# An antibody Fv against a YbaB/EbfC family protein

The target is a YbaB/EbfC family nucleoid-associated protein from Flavobacteriaceae.

Target sequence: MFGDFMGMMGKLKETQQKIEETKKRLDTVTLSEESADKLIHITITANREIKSIEINDELLKDKEQLEDYLVLYVNKAIAQATKVNETELGAVAKEGMPNIPGMDMFK

Starting heavy and light variable domains: VH: QVQLQQSGPGLVKPSQTLSLTCTVAGGSLGSDFKGSSWIRQPAGKGLEWIGRINSQRNTFYNPSLKSRVTISVDTSKNQFSLRLSSVTAEDTAVYYCARKGRPEPGGILAMDVWGKGTTVTVSS VL: AIRMTQSPSSLSASVGDRVTITCQASQDIDEFLNWYQQKPGKAPKLLIYVADYLQTGVPSRFSGSGFGTDFTFTISSLQPEDIATYYCQQQYSSTWTFGQGTKLEIK

The two are predicted to dock like this:
Amino acid sequence: MFGDFMGMMGKLKETQQKIEETKKRLDTVTLSEESADKLIHITITANREIKSIEINDELLKDKEQLEDYLVLYVNKAIAQATKVNETELGAVAKEGMPNIPGMDMFK
Amino acid sequence: QVQLQQSGPGLVKPSQTLSLTCTVAGGSLGSDFKGSSWIRQPAGKGLEWIGRINSQRNTFYNPSLKSRVTISVDTSKNQFSLRLSSVTAEDTAVYYCARKGRPEPGGILAMDVWGKGTTVTVSS
Amino acid sequence: AIRMTQSPSSLSASVGDRVTITCQASQDIDEFLNWYQQKPGKAPKLLIYVADYLQTGVPSRFSGSGFGTDFTFTISSLQPEDIATYYCQQQYSSTWTFGQGTKLEIK
Repeated sequence: MFGDFMGMMGKLKETQQKIEETKKRLDTVTLSEESADKLIHITITANREIKSIEINDELLKDKEQLEDYLVLYVNKAIAQATKVNETELGAVAKEGMPNIPGMDMFK
Repeated sequence: QVQLQQSGPGLVKPSQTLSLTCTVAGGSLGSDFKGSSWIRQPAGKGLEWIGRINSQRNTFYNPSLKSRVTISVDTSKNQFSLRLSSVTAEDTAVYYCARKGRPEPGGILAMDVWGKGTTVTVSS
Repeated sequence: AIRMTQSPSSLSASVGDRVTITCQASQDIDEFLNWYQQKPGKAPKLLIYVADYLQTGVPSRFSGSGFGTDFTFTISSLQPEDIATYYCQQQYSSTWTFGQGTKLEIK
């Protein structure tokens, strides 16, 4: 009993360290969204930090279209980053906890 | 509540210039102006987009009409206008103005307010 | 210019029926697709913008979906007041186009 508890606590600590390491690695994971006409290109990290927004001069002639493109593609970039972030962190957490008695009941 | 009031002649002779005006009521073209369009519809036919003018006063026209169309805006009069030159019987239609607004929930602009239409007949 | 092709050109349906209208763009327009209702003798009225957003005051029986080149407009339960012609319209390019329209009649 006590030996099983200590082994389980060690596994949880190792998993917590892997989660923190993954969070830091996700700062360097870059994702992109681009309009089909390629007039706007957005680069974002898997921690949802926008690194760049590149806009073709053709959109500068149409302020309202530019605003609409920004709304659409920024939100798409955030959704993509969120999906990658949650998938990566979820996988690390699940891998580290499958041997905990009763953990399956939390799924 | 923003409304669009259309004015202009209902009868135009061939080869003349059709001139229509759309006046914004219940709002201002100044700080609120996000662009406006003109659309036409021949009797029993579909909608044909004529062109638009944006907040920067840049114009974009239907390529099939581009050589004959001028759209302009006068924000001090809350008006935008359509001129279509060298008209023929094929230009007989109901003409609509529409403005771009930001529908709720706040999002992408769309033609959310339309005028009631002006019937224009081109006849000698 | 981007061509918009609606199907069908006309249809008849009974009150309570589910009605589906499709719109196909000649090129990828992302989600920049609007739907309008035009009742006889009236100006068009915006129903749906950006493929699937319902305009304020529009009944929830109306819906839209799609992206890219293929779009769908649906009335979940047809009502007598829905007699109209329905138009799709792209606002992806600087020059806009409408579909040819779909005339909806009640049996």

The site comprises a largely helical stretch of the target, Leu60 to Lys76, and a loop, Ser35 to Asp37. Binder residues are labelled heavy or light, and numbering runs sequentially along each chain. All structures and outcomes here are predicted, and none comes from measurement. Each mutant is compared with the template, the best design so far.

## The heavy loops and light CDR-L1

Do heavy Phe33 to Thr, Arg52 to Ser, Ser55 to Gly and Leu109 to Met together make a weaker binder? Yes, a weaker one is predicted. Heavy Gly55 and Met109 gain backbone hydrogen bonds to target Glu64 and Asp68, respectively, but heavy Arg52's salt bridge to target Asp62 disappears. That loss may outweigh the gains, though no edit is isolated.

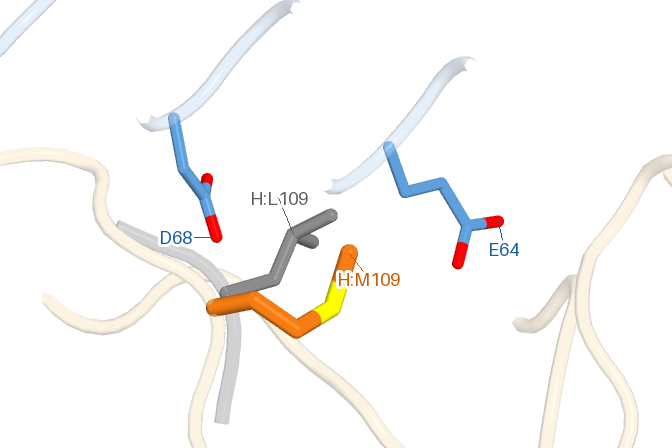
Heavy Leu109 to Met beside target Glu64 and Asp68, with the old side chain gray, the new one orange and target residues blue. Here and below, any dashes link polar atoms that lie close in one sampled model; the text follows the consensus of the predictions, so the two can differ.

What is light Phe32 to Asp likely to do to binding? Likely diminish it greatly. The ring lies against target Asp68, Tyr69, Leu72 and Tyr73, and without it no reliable binding arrangement emerges. A small carboxylate probably leaves this patch uncovered while repelling target Asp68.

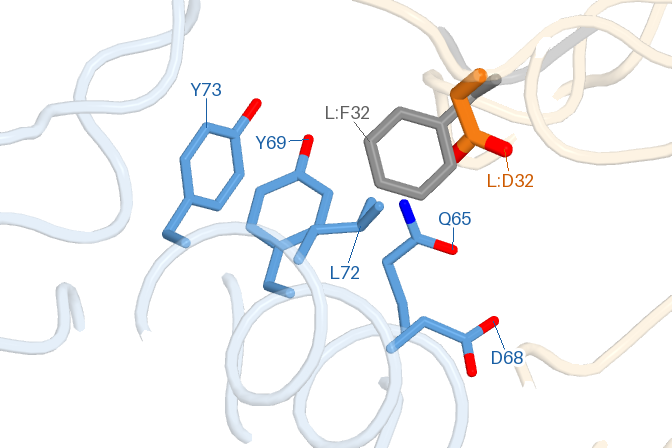
Light Phe32 to Asp beside target Gln65, Asp68, Tyr69, Leu72 and Tyr73.

How would binding shift with heavy Arg52 to Tyr? It would probably weaken sharply. The salt bridge to target Asp62 becomes a hydrogen bond, suggesting that a neutral hydroxyl cannot replace the positive charge. Light Asp30 also loses its hydrogen bond to the backbone of target Ala36.

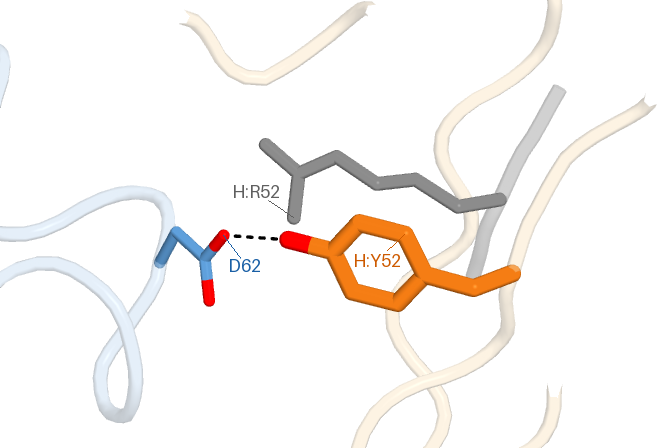
Heavy Arg52 to Tyr beside target Asp62.

Is heavy Lys34 to Asn an upgrade over the template? No, it is a predicted sideways move. Lysine only grazes target Glu64 and Glu67, and asparagine still grazes Glu64, so little seems at stake. The template keeps lysine.

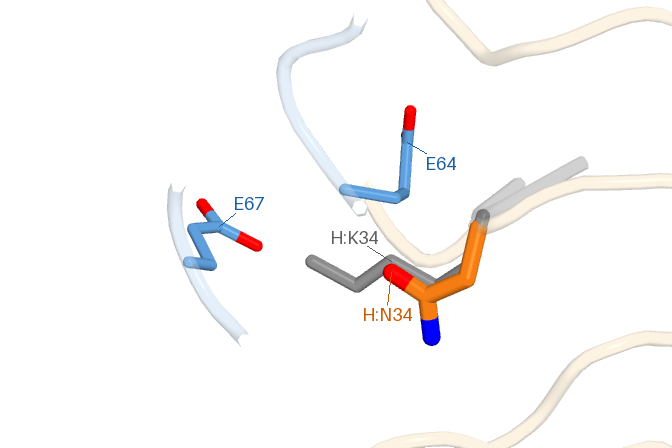
Heavy Lys34 to Asn beside target Glu64 and Glu67.

Is the binder weaker with heavy Lys34 to Phe, Arg52 to Ile, Asn54 to Glu and Leu109 to Tyr? Yes, it is predicted to be far weaker, and cannot be placed confidently on the target. Removing two positive charges and adding a negative one plausibly suits this acidic site poorly, but the added bulk could also matter.

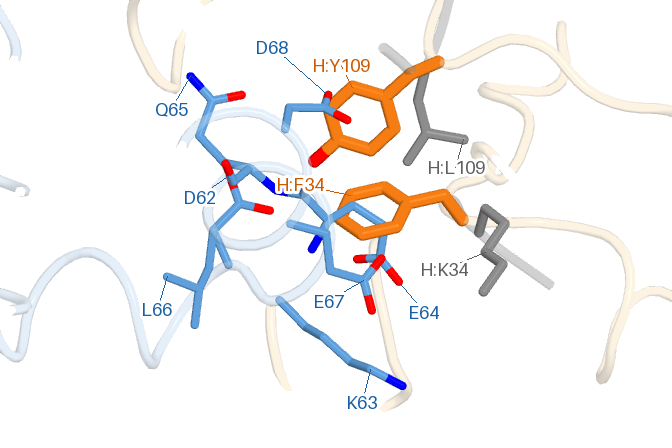
Heavy Lys34 to Phe and Leu109 to Tyr, laid onto the template's pose, beside target Asp62 through Asp68.

What is heavy Phe33 to Ile likely to do to binding? Likely nothing. Neither side chain keeps a steady contact with the target, and the edit is not carried forward.

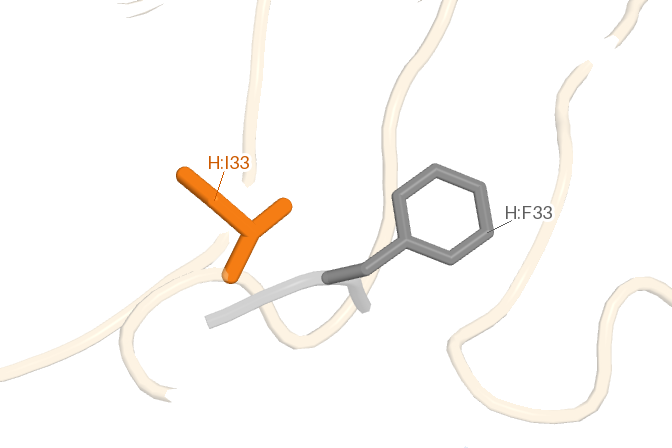
Heavy Phe33 to Ile, with no target residue close enough to draw.

## Around heavy CDR-H2

How would binding shift if the binder took on heavy Phe60 to Gly? It would likely weaken. Glycine has no side chain to replace the ring resting on target Asp62. Heavy Gln56 also loses its hydrogen bond to the backbone of target Lys63, perhaps because the binder's loop loosens.

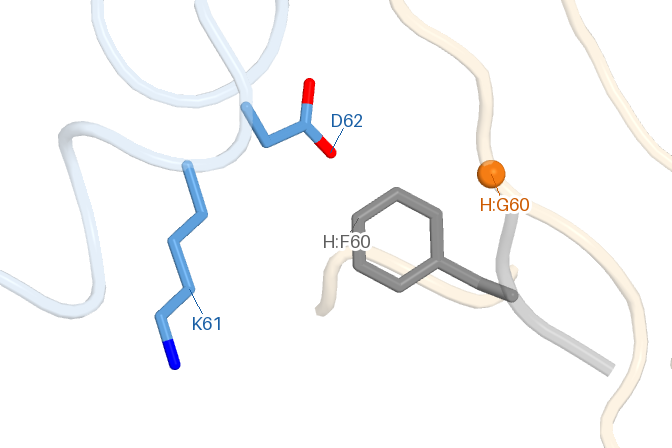
Heavy Phe60 to Gly beside target Lys61 and Asp62.

Is combining heavy Lys34 to Val, Arg52 to Leu and Asn58 to Gln with light Asp30 to Asn an upgrade? No, it is a predicted downgrade. The binder shifts, and light Asn30 hydrogen-bonds to target Asp37, Tyr69 and Tyr73. Meanwhile, the heavy chain loses its salt bridge and ring packing at target Asp62, along with hydrogen bonds to the neighboring target backbone. The new bonds apparently fail to compensate.

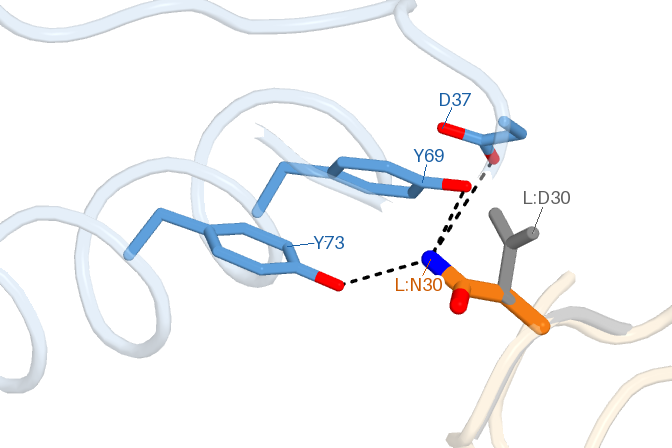
Light Asp30 to Asn beside target Asp37, Tyr69 and Tyr73, with the old binder laid onto the new pose.

Does heavy Arg52 to Leu alone make a weaker binder? Yes, far weaker in prediction, with no dependable placement on the target. Leucine can neither pair with the charge of target Asp62 nor hydrogen-bond through its side chain. The previous mutant's shifted pose may have cushioned this same edit.

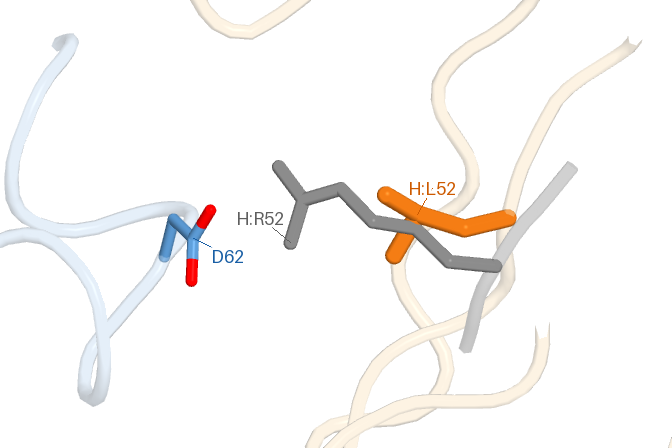
Heavy Arg52 to Leu beside target Asp62.

## Light CDR-L1 and the target helix

What is light Phe32 to Tyr likely to do to binding? Likely diminish it. The ring stays against target Tyr69 and Leu72 but no longer packs against Asp68 or Tyr73. Accommodating the hydroxyl may displace it.

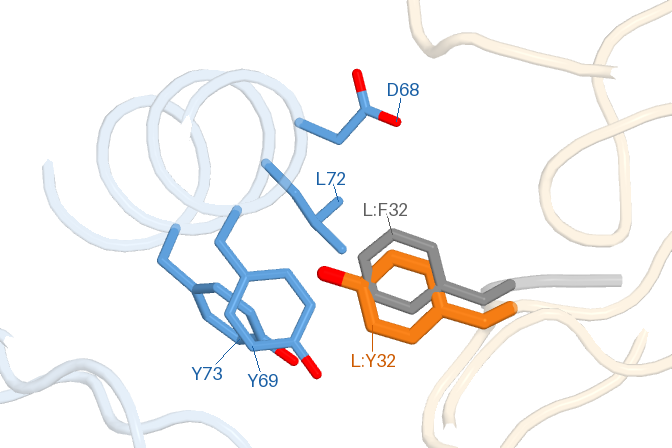
Light Phe32 to Tyr beside target Asp68, Tyr69, Leu72 and Tyr73.

How would binding shift with light Phe32 to Trp? It would probably strengthen. Tryptophan preserves packing against target Asp68, Tyr69, Leu72 and Tyr73 and adds a hydrogen bond to Tyr73, while light Asp30 settles against target Ala36. The indole seems to supply a polar contact without sacrificing coverage. This mutant becomes the template.

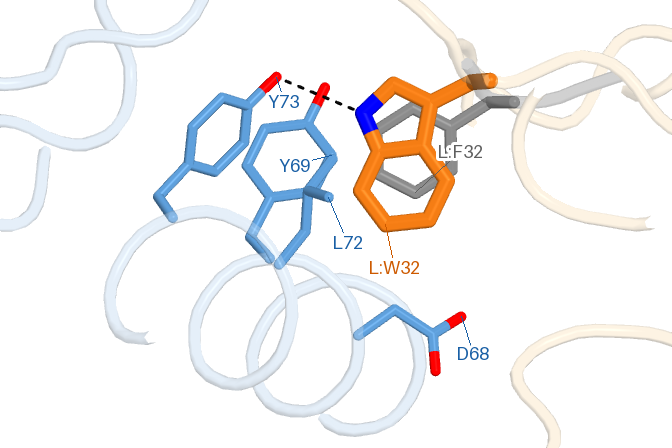
Light Phe32 to Trp beside target Asp68, Tyr69, Leu72 and Tyr73.

Is light Glu31 to Ile an upgrade? No, it is a large predicted downgrade. In this template, glutamate rests against target Leu72 and forms a salt bridge with target Lys76. Isoleucine retains only the packing, which points to the charge pair as the important part.

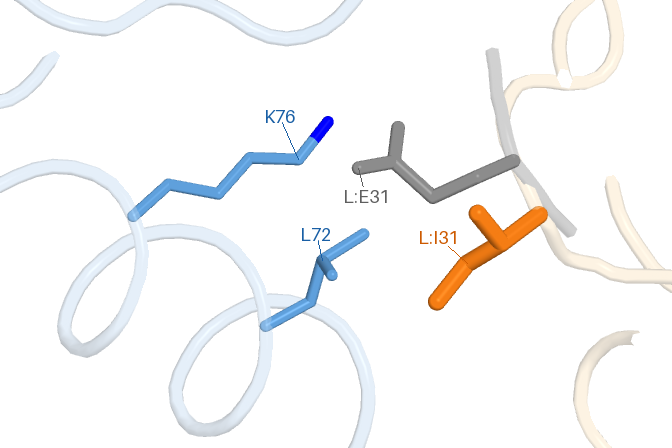
Light Glu31 to Ile beside target Leu72 and Lys76.

## The heavy chain and the acidic patch

Does heavy Lys34 to Trp make a weaker binder? Not weaker, just about equivalent in prediction. Tryptophan packs against target Glu64, which lysine only brushes, but the added contact brings no evident benefit. The template is unchanged.

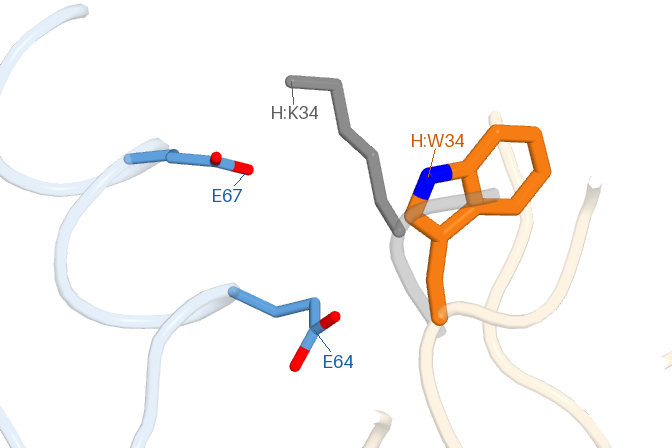
Heavy Lys34 to Trp beside target Glu64 and Glu67.

What is heavy Arg52 to Tyr likely to do now that light Trp32 is present? Likely diminish binding, though less severely than before. Again a hydrogen bond replaces the salt bridge to target Asp62, reinforcing the inference that charge matters here.

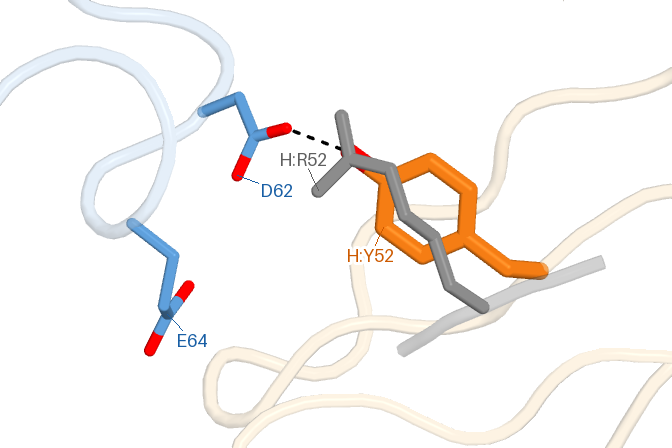
Heavy Arg52 to Tyr beside target Asp62 and Glu64.

## The CDR3 loops and their neighbors

How would binding shift with light Tyr92 to Phe? It would probably strengthen. The hydrogen bond to the backbone of target Asp37 goes, but the ring now lies against target Ala36 as well as Asp37. Its own backbone hydrogen-bonds to target Tyr69 in addition to Gln65. Shedding the hydroxyl may allow a snugger fit, and the edit joins the template.

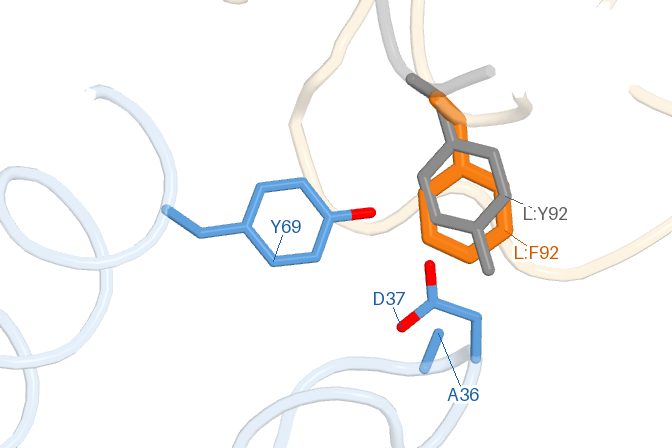
Light Tyr92 to Phe beside target Ala36, Asp37 and Tyr69.

Is combining heavy Lys34 to Arg, Pro103 to Leu and Gly106 to Pro with light Thr95 to Pro an upgrade? Yes, it is a predicted upgrade, and all four edits are kept. Heavy Lys34 packs against target Glu64 but lies near the like charge of target Lys63, whereas arginine merely skims Glu64. Heavy Pro106 brushes target Val71, and heavy Leu103 and light Pro95 make no lasting target contact.

Elsewhere, heavy Arg102 gains a salt bridge to target Glu67, while some contacts lapse, including light Phe92's bond to target Tyr69. A reshaped CDR-H3 could explain the gain, but no single edit can be credited.

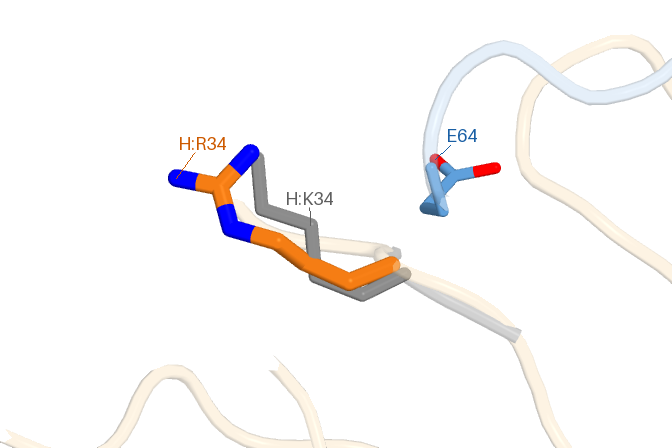
Heavy Lys34 to Arg beside target Glu64.

Does light Glu31 to Lys make a weaker binder? Yes, weaker binding is expected. Both the salt bridge to target Lys76 and the packing against target Leu72 vanish, plausibly because the new lysine turns away from a like charge.

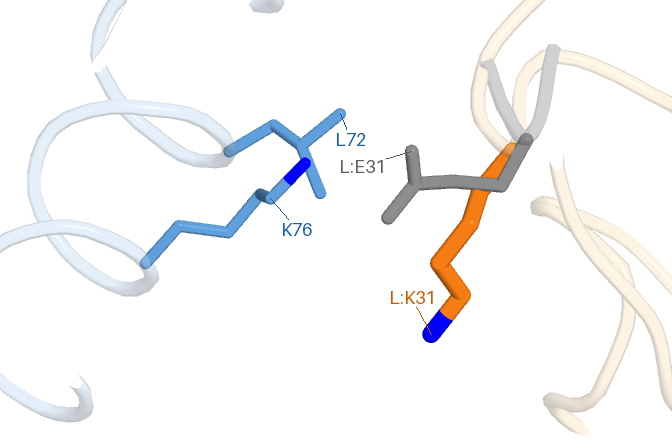
Light Glu31 to Lys beside target Leu72 and Lys76.

## The whole interface

The best design carries light Trp32, Phe92 and Pro95 with heavy Arg34, Leu103 and Pro106. It is predicted to bind far better than the start, through a confidently modelled interface.

Its sequences: VH: QVQLQQSGPGLVKPSQTLSLTCTVAGGSLGSDFRGSSWIRQPAGKGLEWIGRINSQRNTFYNPSLKSRVTISVDTSKNQFSLRLSSVTAEDTAVYYCARKGRLEPPGILAMDVWGKGTTVTVSS VL: AIRMTQSPSSLSASVGDRVTITCQASQDIDEWLNWYQQKPGKAPKLLIYVADYLQTGVPSRFSGSGFGTDFTFTISSLQPEDIATYYCQQQFSSPWTFGQGTKLEIK

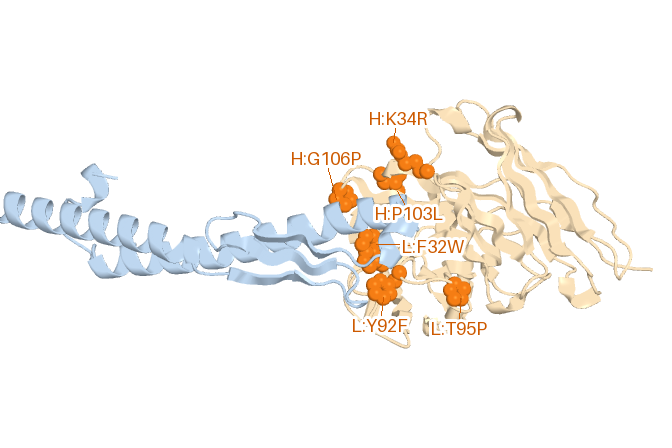
The whole final complex, with the target pale blue, the binder pale orange and side chains that differ from the start as orange spheres.

The predictions favor complementary charges at both ends of the helical stretch: heavy Arg52 for target Asp62, and light Glu31 for target Lys76. Heavy Arg102 may add support at target Glu67. They also favor well-fitted rings, with light Trp32 covering the patch around target Tyr69 and Tyr73, light Phe92 against target Ala36 and Asp37, and heavy Phe60 against target Asp62.

Heavy positions 33 and 34 tolerate the single edits tried, without predicted gain. The predictions argue against neutral residues at heavy 52, neutral or positive ones at light 31, glycine at heavy 60, aspartate at light 32, and a tyrosine hydroxyl at light 32 or 92.